# Mutations in a minibinder against an archaeal ParB/Sulfiredoxin domain

A single histidine stands among the leucines, isoleucines and lysines of a largely helical site on the target, an archaeal ParB/Sulfiredoxin domain-containing protein. The binder is a helical miniprotein of 93 residues. All structures here are modeled, and every binding outcome is a prediction drawn from them, not a measurement.

Target sequence: MERASPSKASKLKIALEGLHDVKIRGRTGKIPIENLMPTQKMIYADELQGREYEIKKGLAEPIIVIKKKDYHVLIDGHHRVIAALRLGIKELDAHILEMDRDVELGIEKTAREQGLRTPDDIEIIDYAHHPLVEITTRLLKRNENASDTR

Starting binder sequence: MLKELKELFKSAKNDKERSEVLLEIAFKILISQGLSKKDAKKFIEENFEELYESYIEKESEELKKEFKSEEDFLEAFAIQFAKLIASKEDFKQ

Co-folded model of the target and the binder:
Amino acid sequence: MERASPSKASKLKIALEGLHDVKIRGRTGKIPIENLMPTQKMIYADELQGREYEIKKGLAEPIIVIKKKDYHVLIDGHHRVIAALRLGIKELDAHILEMDRDVELGIEKTAREQGLRTPDDIEIIDYAHHPLVEITTRLLKRNENASDTR
Amino acid sequence: MLKELKELFKSAKNDKERSEVLLEIAFKILISQGLSKKDAKKFIEENFEELYESYIEKESEELKKEFKSEEDFLEAFAIQFAKLIASKEDFKQ
């Protein structure tokens, strides 16, 4: 059950293009974890366990990053990055999105102000889910209940 | 689109006007992800008020810690929403 999901990266590319009125080119490559700038200060232990399992089985999907001049902004895959570090892995496959002009992302600005520089600055939380995770989980469950799958 | 919607959000006079900007962002993201206009409006009508209230109320303390401006929150909301919708297709394949 290997899932390369170019559709997730392509869908995020399209959304980001519309959101910021830019054109984005995508490519794949390997990114050293130390060169990633995180945009989440906290991750959750229960999600982390799943990502560690996926990495051990060779099932982990590539992370998604936005290329900057000297670094890469991590957009999706914070749990996979920390799981990889805990397993002694130093680089990850990535979908690399490059915008056709320099756009400072608000999440990037916020992360910088919080002192996030590398993935080592991410905290692992083993208690209740972050409100954003809770909201998105409820939305997914409500959408499933409205469909024929339930 | 975010640049214009950030200006509208910043100039909004009340929570109703702010929610209308969030609705517009969500609608445009759903369209970009392949939903028809009819289905996107239906999704919005069925879910948005609950999502907006839950997100805003629960995030007030987190906004003070993570997002120093409502404009940066707007972007974070849009990106998180896009990731949610994009991940839905990953579970189907």

Each candidate is built on, and compared with, the parent sequence, meaning the best design up to that point.

## Gln33→Val, Ser54→Asp, Leu84→Pro

With Gln33→Val, Ser54→Asp and Leu84→Pro, the binder is predicted to be far looser than the parent sequence, and it has no reliable placement. In the parent, Gln33 hydrogen-bonds to the backbone of target Lys11, Ser54 hydrogen-bonds to target Arg138, and Leu84 lies against target Thr136, Leu139 and Leu140. Valine cannot make a side-chain hydrogen bond, and proline probably distorts helix 4, but these effects cannot be separated.

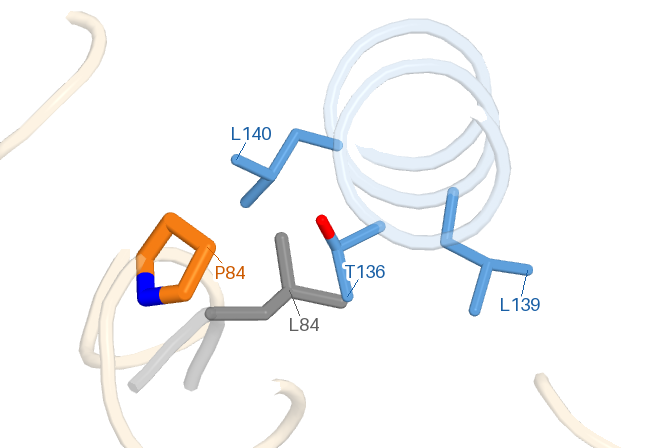
Leu84→Pro near target Thr136, Leu139 and Leu140, with the old side chain in gray, the new one in orange and target residues in blue. These views use one predicted model apiece and draw its polar contacts as dashes; the text counts only contacts that most of the models share.

## Glu70→Pro, Gln93→Tyr

Carrying Glu70→Pro and Gln93→Tyr, the binder forms a stronger predicted interaction, and this candidate becomes the parent sequence. Neither position makes lasting contact before or after, so local contacts do not explain the gain. Elsewhere, binder Ile25 meets target Leu19, while binder Glu75 loses a hydrogen bond to the backbone of target Ile107. Proline may be tolerated here because it sits near the start of helix 4.

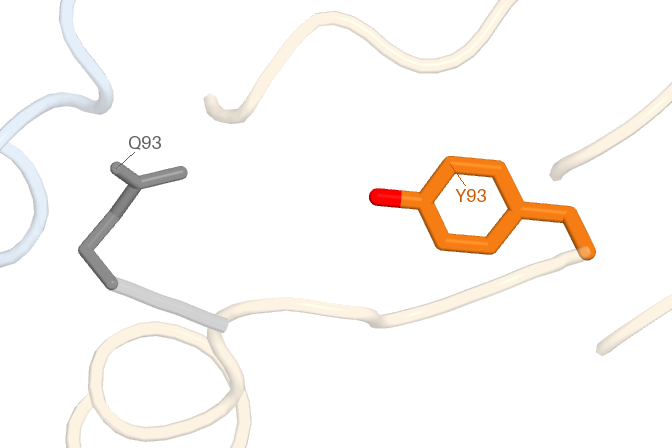
Gln93→Tyr, with the old binder laid onto the new pose and no target residue close enough to draw.

## Ser54→Asn, Lys83→Pro

The pair Ser54→Asn and Lys83→Pro is computed to be strongly unfavorable, leaving the binding mode undefined. Ser54, in helix 3, touches target Ile135 and hydrogen-bonds to target Arg138. Lys83 forms a salt bridge with target Asp76 and a hydrogen bond to the backbone of target Ile75. Proline can make neither and lacks the amide hydrogen needed within a helix, making it the likelier cause.

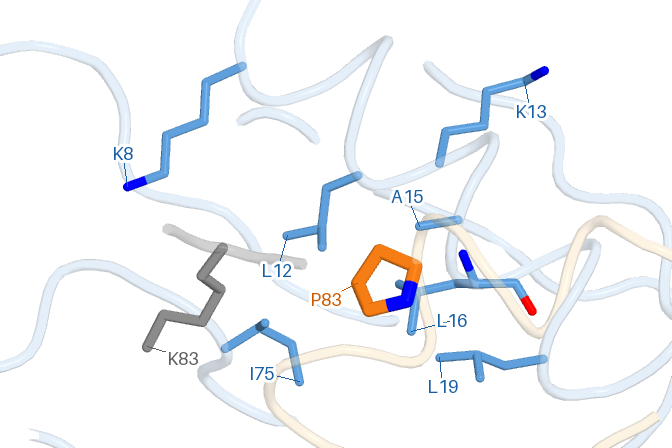
Lys83→Pro laid onto the earlier design's pose, near target Lys8, Leu12, Leu16 and Ile75.

## Glu59→Gln, Phe67→Ile, Leu84→Arg

Introduced together, Glu59→Gln, Phe67→Ile and Leu84→Arg are a predicted setback for binding. Gln59 gives up a salt bridge with target Arg138, though it also relieves a like-charge approach to target Glu134. The smaller Ile67 only grazes target Thr110 and Leu132, where the phenylalanine ring rests. Arg84 retains contact with target Thr136 and Leu140, but its charge may suit these uncharged neighbors poorly.

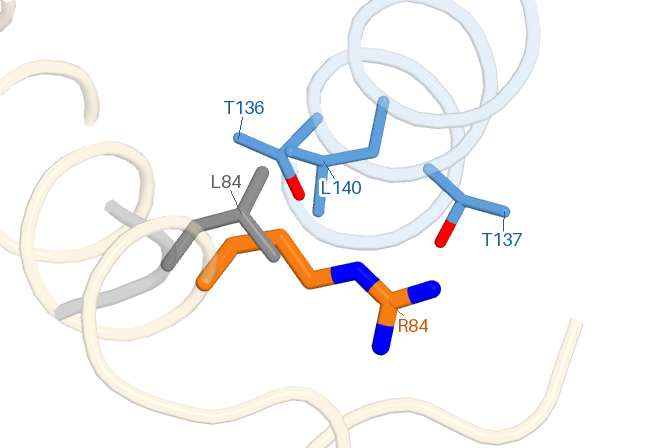
Leu84→Arg beside target Thr136, Thr137 and Leu140.

## Glu62→Ile, Glu75→His

Under Glu62→Ile and Glu75→His, predicted affinity falls sharply, and no dependable pose emerges. Loop residue Glu62 only brushes target His129. Glu75, in helix 4, lies against target His20 and Leu105 and hydrogen-bonds to the backbone of target Gly106. A carboxylate is well suited to backbone amides, and a histidine ring probably cannot reproduce its geometry.

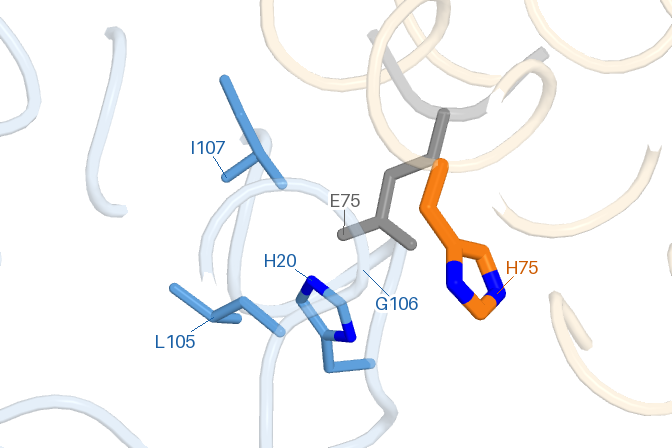
Glu75→His near target His20, Leu105, Gly106 and Ile107.

## Glu75→His, Gln80→Tyr

With Glu75→His and Gln80→Tyr, the binder is likely far looser than the parent sequence and cannot be placed with confidence. Gln80 rests on target Leu132, where a tyrosine might be crowded. However, His75 gives the same result with different companions, which points toward the loss of the glutamate.

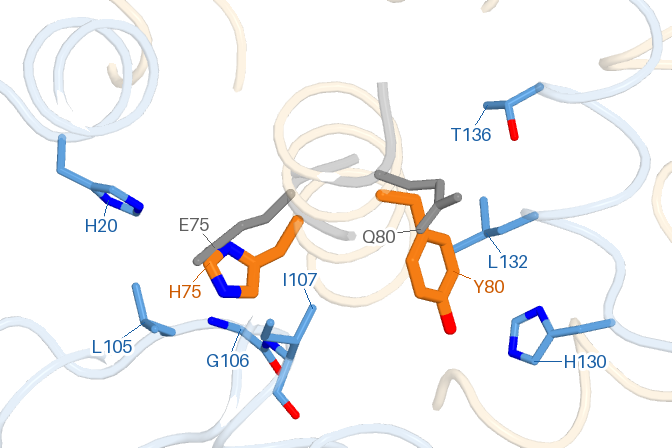
Glu75→His and Gln80→Tyr laid onto the earlier design's pose, near target His20, Gly106, Leu132 and Thr136.

## Glu50→Arg, Glu75→Arg

Carrying Glu50→Arg and Glu75→Arg, the binder forms a much weaker predicted interaction, with no settled orientation. Both mutations reverse a charge. Glu50, in helix 3, forms a salt bridge with target Arg138, which an arginine would be expected to repel. Arg75 offers hydrogen-bond donors where the backbone of target Gly106 appears to need an acceptor.

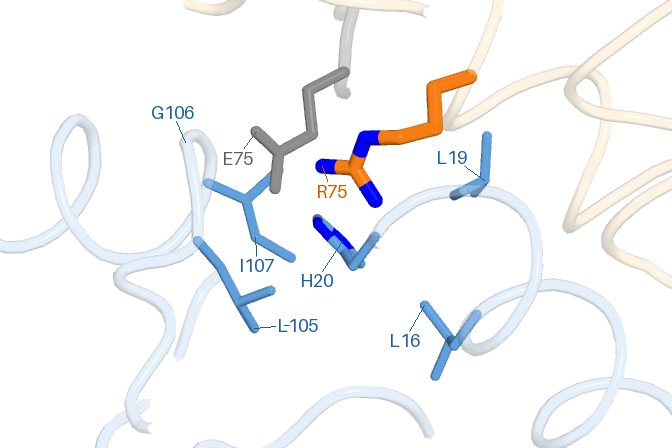
Glu75→Arg laid onto the earlier design's pose, near target Leu19, His20, Leu105 and Gly106.

## Met1→Tyr, Asn47→Trp, Glu75→Ser

The combination of Met1→Tyr, Asn47→Trp and Glu75→Ser is modeled as strongly unfavorable and yields no trustworthy complex. Met1 touches target Gly18 and Leu19, and its hydrogen bonds use the main chain, which tyrosine retains. Asn47 lies against target Leu139, where tryptophan may be too bulky. Ser75 is probably too short to reach target Gly106, so size alone is unlikely to explain the results with histidine and arginine.

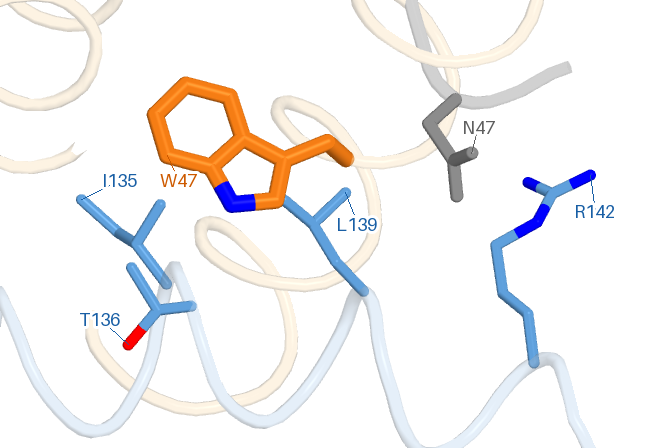
Asn47→Trp laid onto the earlier design's pose, near target Ile135, Thr136, Leu139 and Arg142.

## Lys37→Glu, Glu59→Lys, Asp72→Ala

Introduced together, Lys37→Glu, Glu59→Lys and Asp72→Ala are a predicted improvement, and all three are carried forward. Position 37 stays off the interface, and Lys59 no longer engages target Arg138 or Glu134. Ala72, in helix 4, trades a salt bridge with target Lys109 for contact with target Gly106.

The pose shifts: binder Glu75 regains its hydrogen bond to the backbone of target Ile107 and reaches target Leu19, while some contacts of binder Met1, Ile25 and Asn47 lapse. A small side chain facing glycine may let the helix seat better, although no candidate isolates it. The two lost salt bridges appear dispensable.

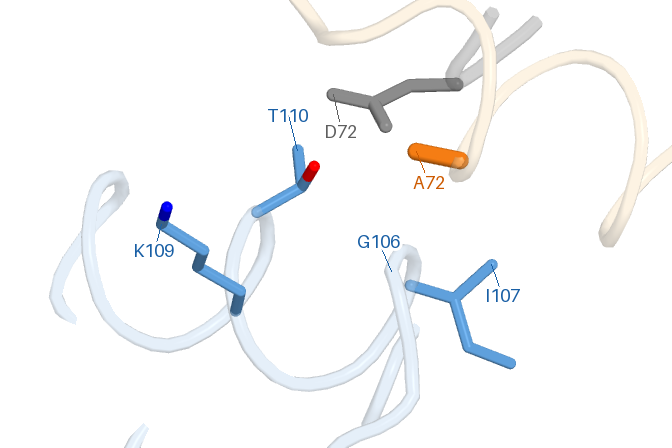
Asp72→Ala beside target Gly106, Ile107, Lys109 and Thr110.

## Asn47→Lys, Phe91→His

Under Asn47→Lys and Phe91→His, predicted affinity moves downward. Asn47 has no steady contact in this parent, whereas Lys47, in a shifted pose, hydrogen-bonds to the backbone of target Leu139 and touches target Arg142 and Asn143. Position 91 remains away from the target. The added contacts do not explain the decline, though a lysine next to an arginine may carry an electrostatic cost.

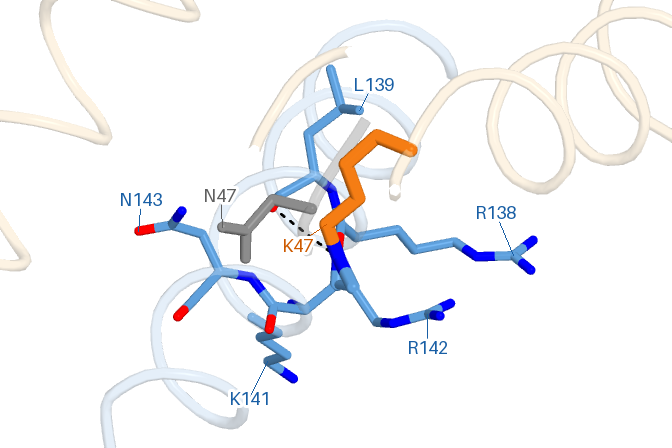
Asn47→Lys, with the old binder laid onto the new pose, near target Arg138, Leu139, Arg142 and Asn143.

## Lys68→Arg, Ala86→Leu

With Lys68→Arg and Ala86→Leu, the binder is expected to be far looser than the parent sequence, and its position becomes uncertain. Lys68 is a loop residue without lasting contact, and arginine keeps its charge. Ala86, in helix 4, sits against target Lys8, so the more plausible explanation is that leucine does not fit there.

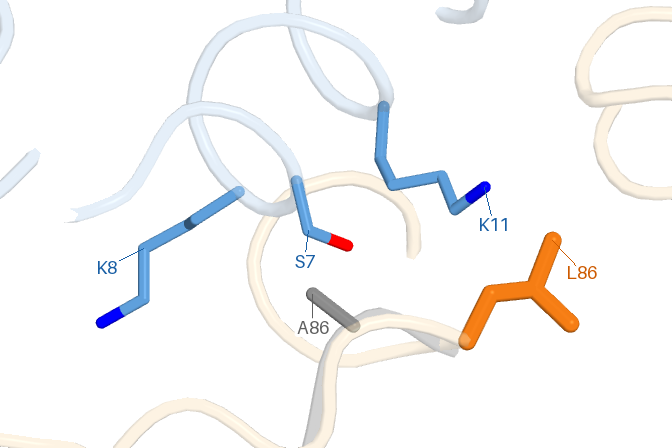
Ala86→Leu laid onto the earlier design's pose, near target Ser7, Lys8 and Lys11.

## Ser32→Leu, Ala78→Val

Carrying Ser32→Leu and Ala78→Val, the binder forms a stronger modeled interaction, and both mutations enter the parent sequence. Ser32, in helix 2, merely skims target Ile14, and Leu32 likewise skims target Ile14 and Gly18. Ala78 touches target Leu19, while Val78 also reaches target Ala15. The pose shifts, and binder Leu2 leaves target Leu19. Valine plausibly fills the nonpolar gap between the helices better, but leucine may also contribute.

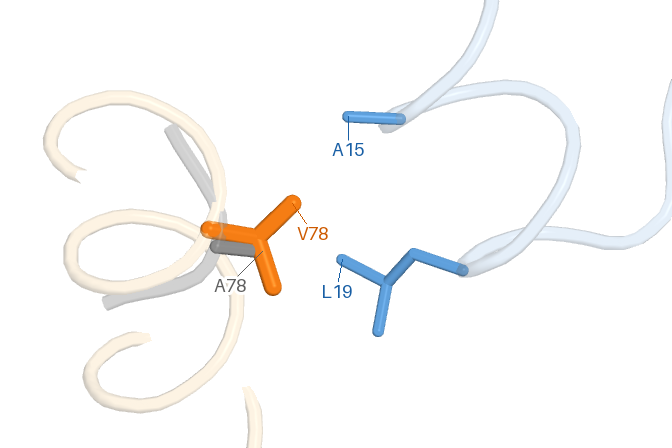
Ala78→Val against target Ala15 and Leu19.

## Leu63→Tyr, Lys83→Glu

The pair Leu63→Tyr and Lys83→Glu has essentially no predicted effect, and the parent sequence is retained. Position 63 makes no steady contact either way. Glu83 still touches target Lys8, but loses the hydrogen bond to target Ile75 and faces target Asp76 with a like charge. New contacts in the shifted pose, binder Ala72 with target Ile107 and binder Ala86 with target Ser7, may compensate. The earlier result with Pro83 thus more likely reflects helix disruption than a lost salt bridge.

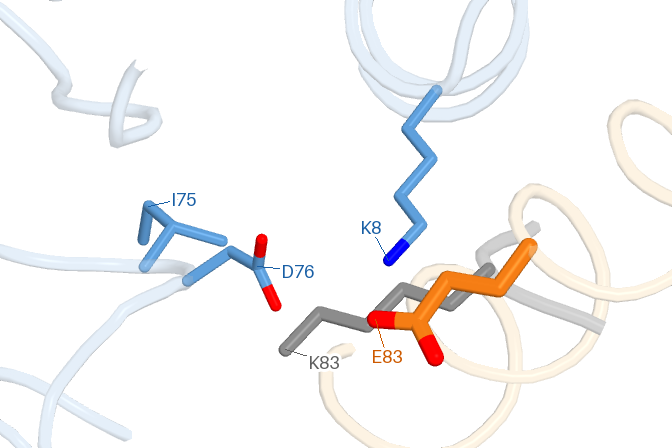
Lys83→Glu near target Lys8, Ile75 and Asp76.

## Glu66→Gln, Glu75→Arg

Introduced together, Glu66→Gln and Glu75→Arg are a large predicted setback, with no credible pose. Loop residue Glu66 has only glancing contact with target Thr110 and Gln114, and glutamine is a mild substitution. Glu75 now hydrogen-bonds to target His20 and to the backbone of target Gly106 and Ile107. Arginine probably cannot sustain this network.

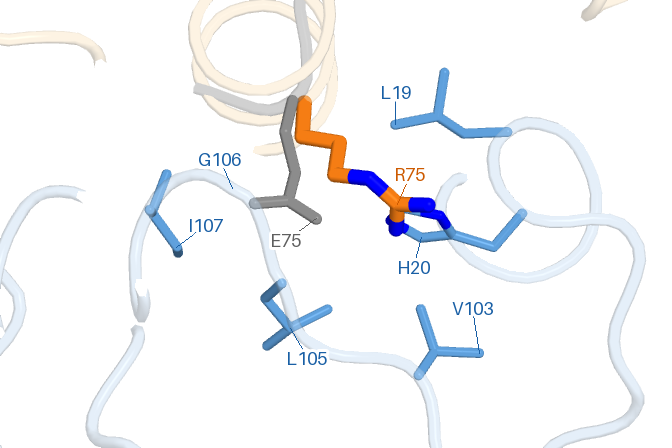
Glu75→Arg laid onto the earlier design's pose, near target Leu19, His20, Gly106 and Ile107.

## Gln33→Trp, Glu57→Arg, Ile85→Glu

Under Gln33→Trp, Glu57→Arg and Ile85→Glu, computed affinity declines. Trp33 preserves the hydrogen bond to the backbone of target Lys11 and the contacts with target Lys11 and Ile14. Position 57 stays clear of the target, and Glu85 replaces nonpolar contact with target Lys11 by a salt bridge.

As the pose shifts, binder Lys3 pairs with target Asp21, but binder Glu75, Ala82 and Lys83 lose contacts with target Leu19, Lys11 and Ile75, respectively. The new charge pairs may not repay this poorer seating of helix 4.

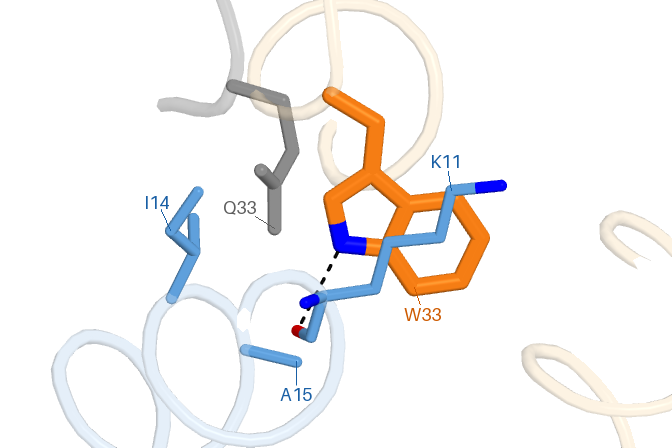
Gln33→Trp beside target Lys11, Ile14 and Ala15.

## The resulting design

The best design combines Ser32→Leu, Lys37→Glu, Glu59→Lys, Glu70→Pro, Asp72→Ala, Ala78→Val and Gln93→Tyr. It is predicted to bind far better than the starting sequence, through a confidently modeled interface.

Final binder sequence: MLKELKELFKSAKNDKERSEVLLEIAFKILILQGLSEKDAKKFIEENFEELYESYIEKKSEELKKEFKSPEAFLEAFVIQFAKLIASKEDFKY

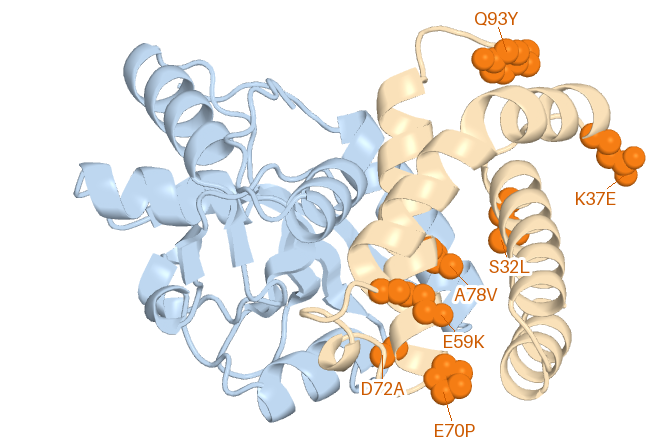
The whole final complex, with the target in pale blue, the binder in pale orange and side chains that differ from the start as orange spheres.

## What the predictions favor

Helix 4 carries most of the interface. The clearest preference is for glutamate at binder position 75, bonded to target His20 and the backbone of target Gly106 and Ile107. Every candidate replacing it loses a defined pose, although none changes it alone.

Around it, the predictions favor compact nonpolar binder residues: Ala72 against target Gly106, Val78 against target Ala15 and Leu19, Ile79 and Ala82 against target Leu12, and Ile85 and Ala86 against target Lys11. Binder Gln33 and Lys6 add hydrogen bonds to the backbone of target Lys11 and Leu19, respectively. Binder Lys83 complements target Asp76 but appears replaceable.

The predictions argue against proline at binder positions 83 and 84, bulk at 86 and, more tentatively, charge at 84 or 85. Added salt bridges do not reliably raise predicted affinity, and seem to matter less than the close fit of helix 4.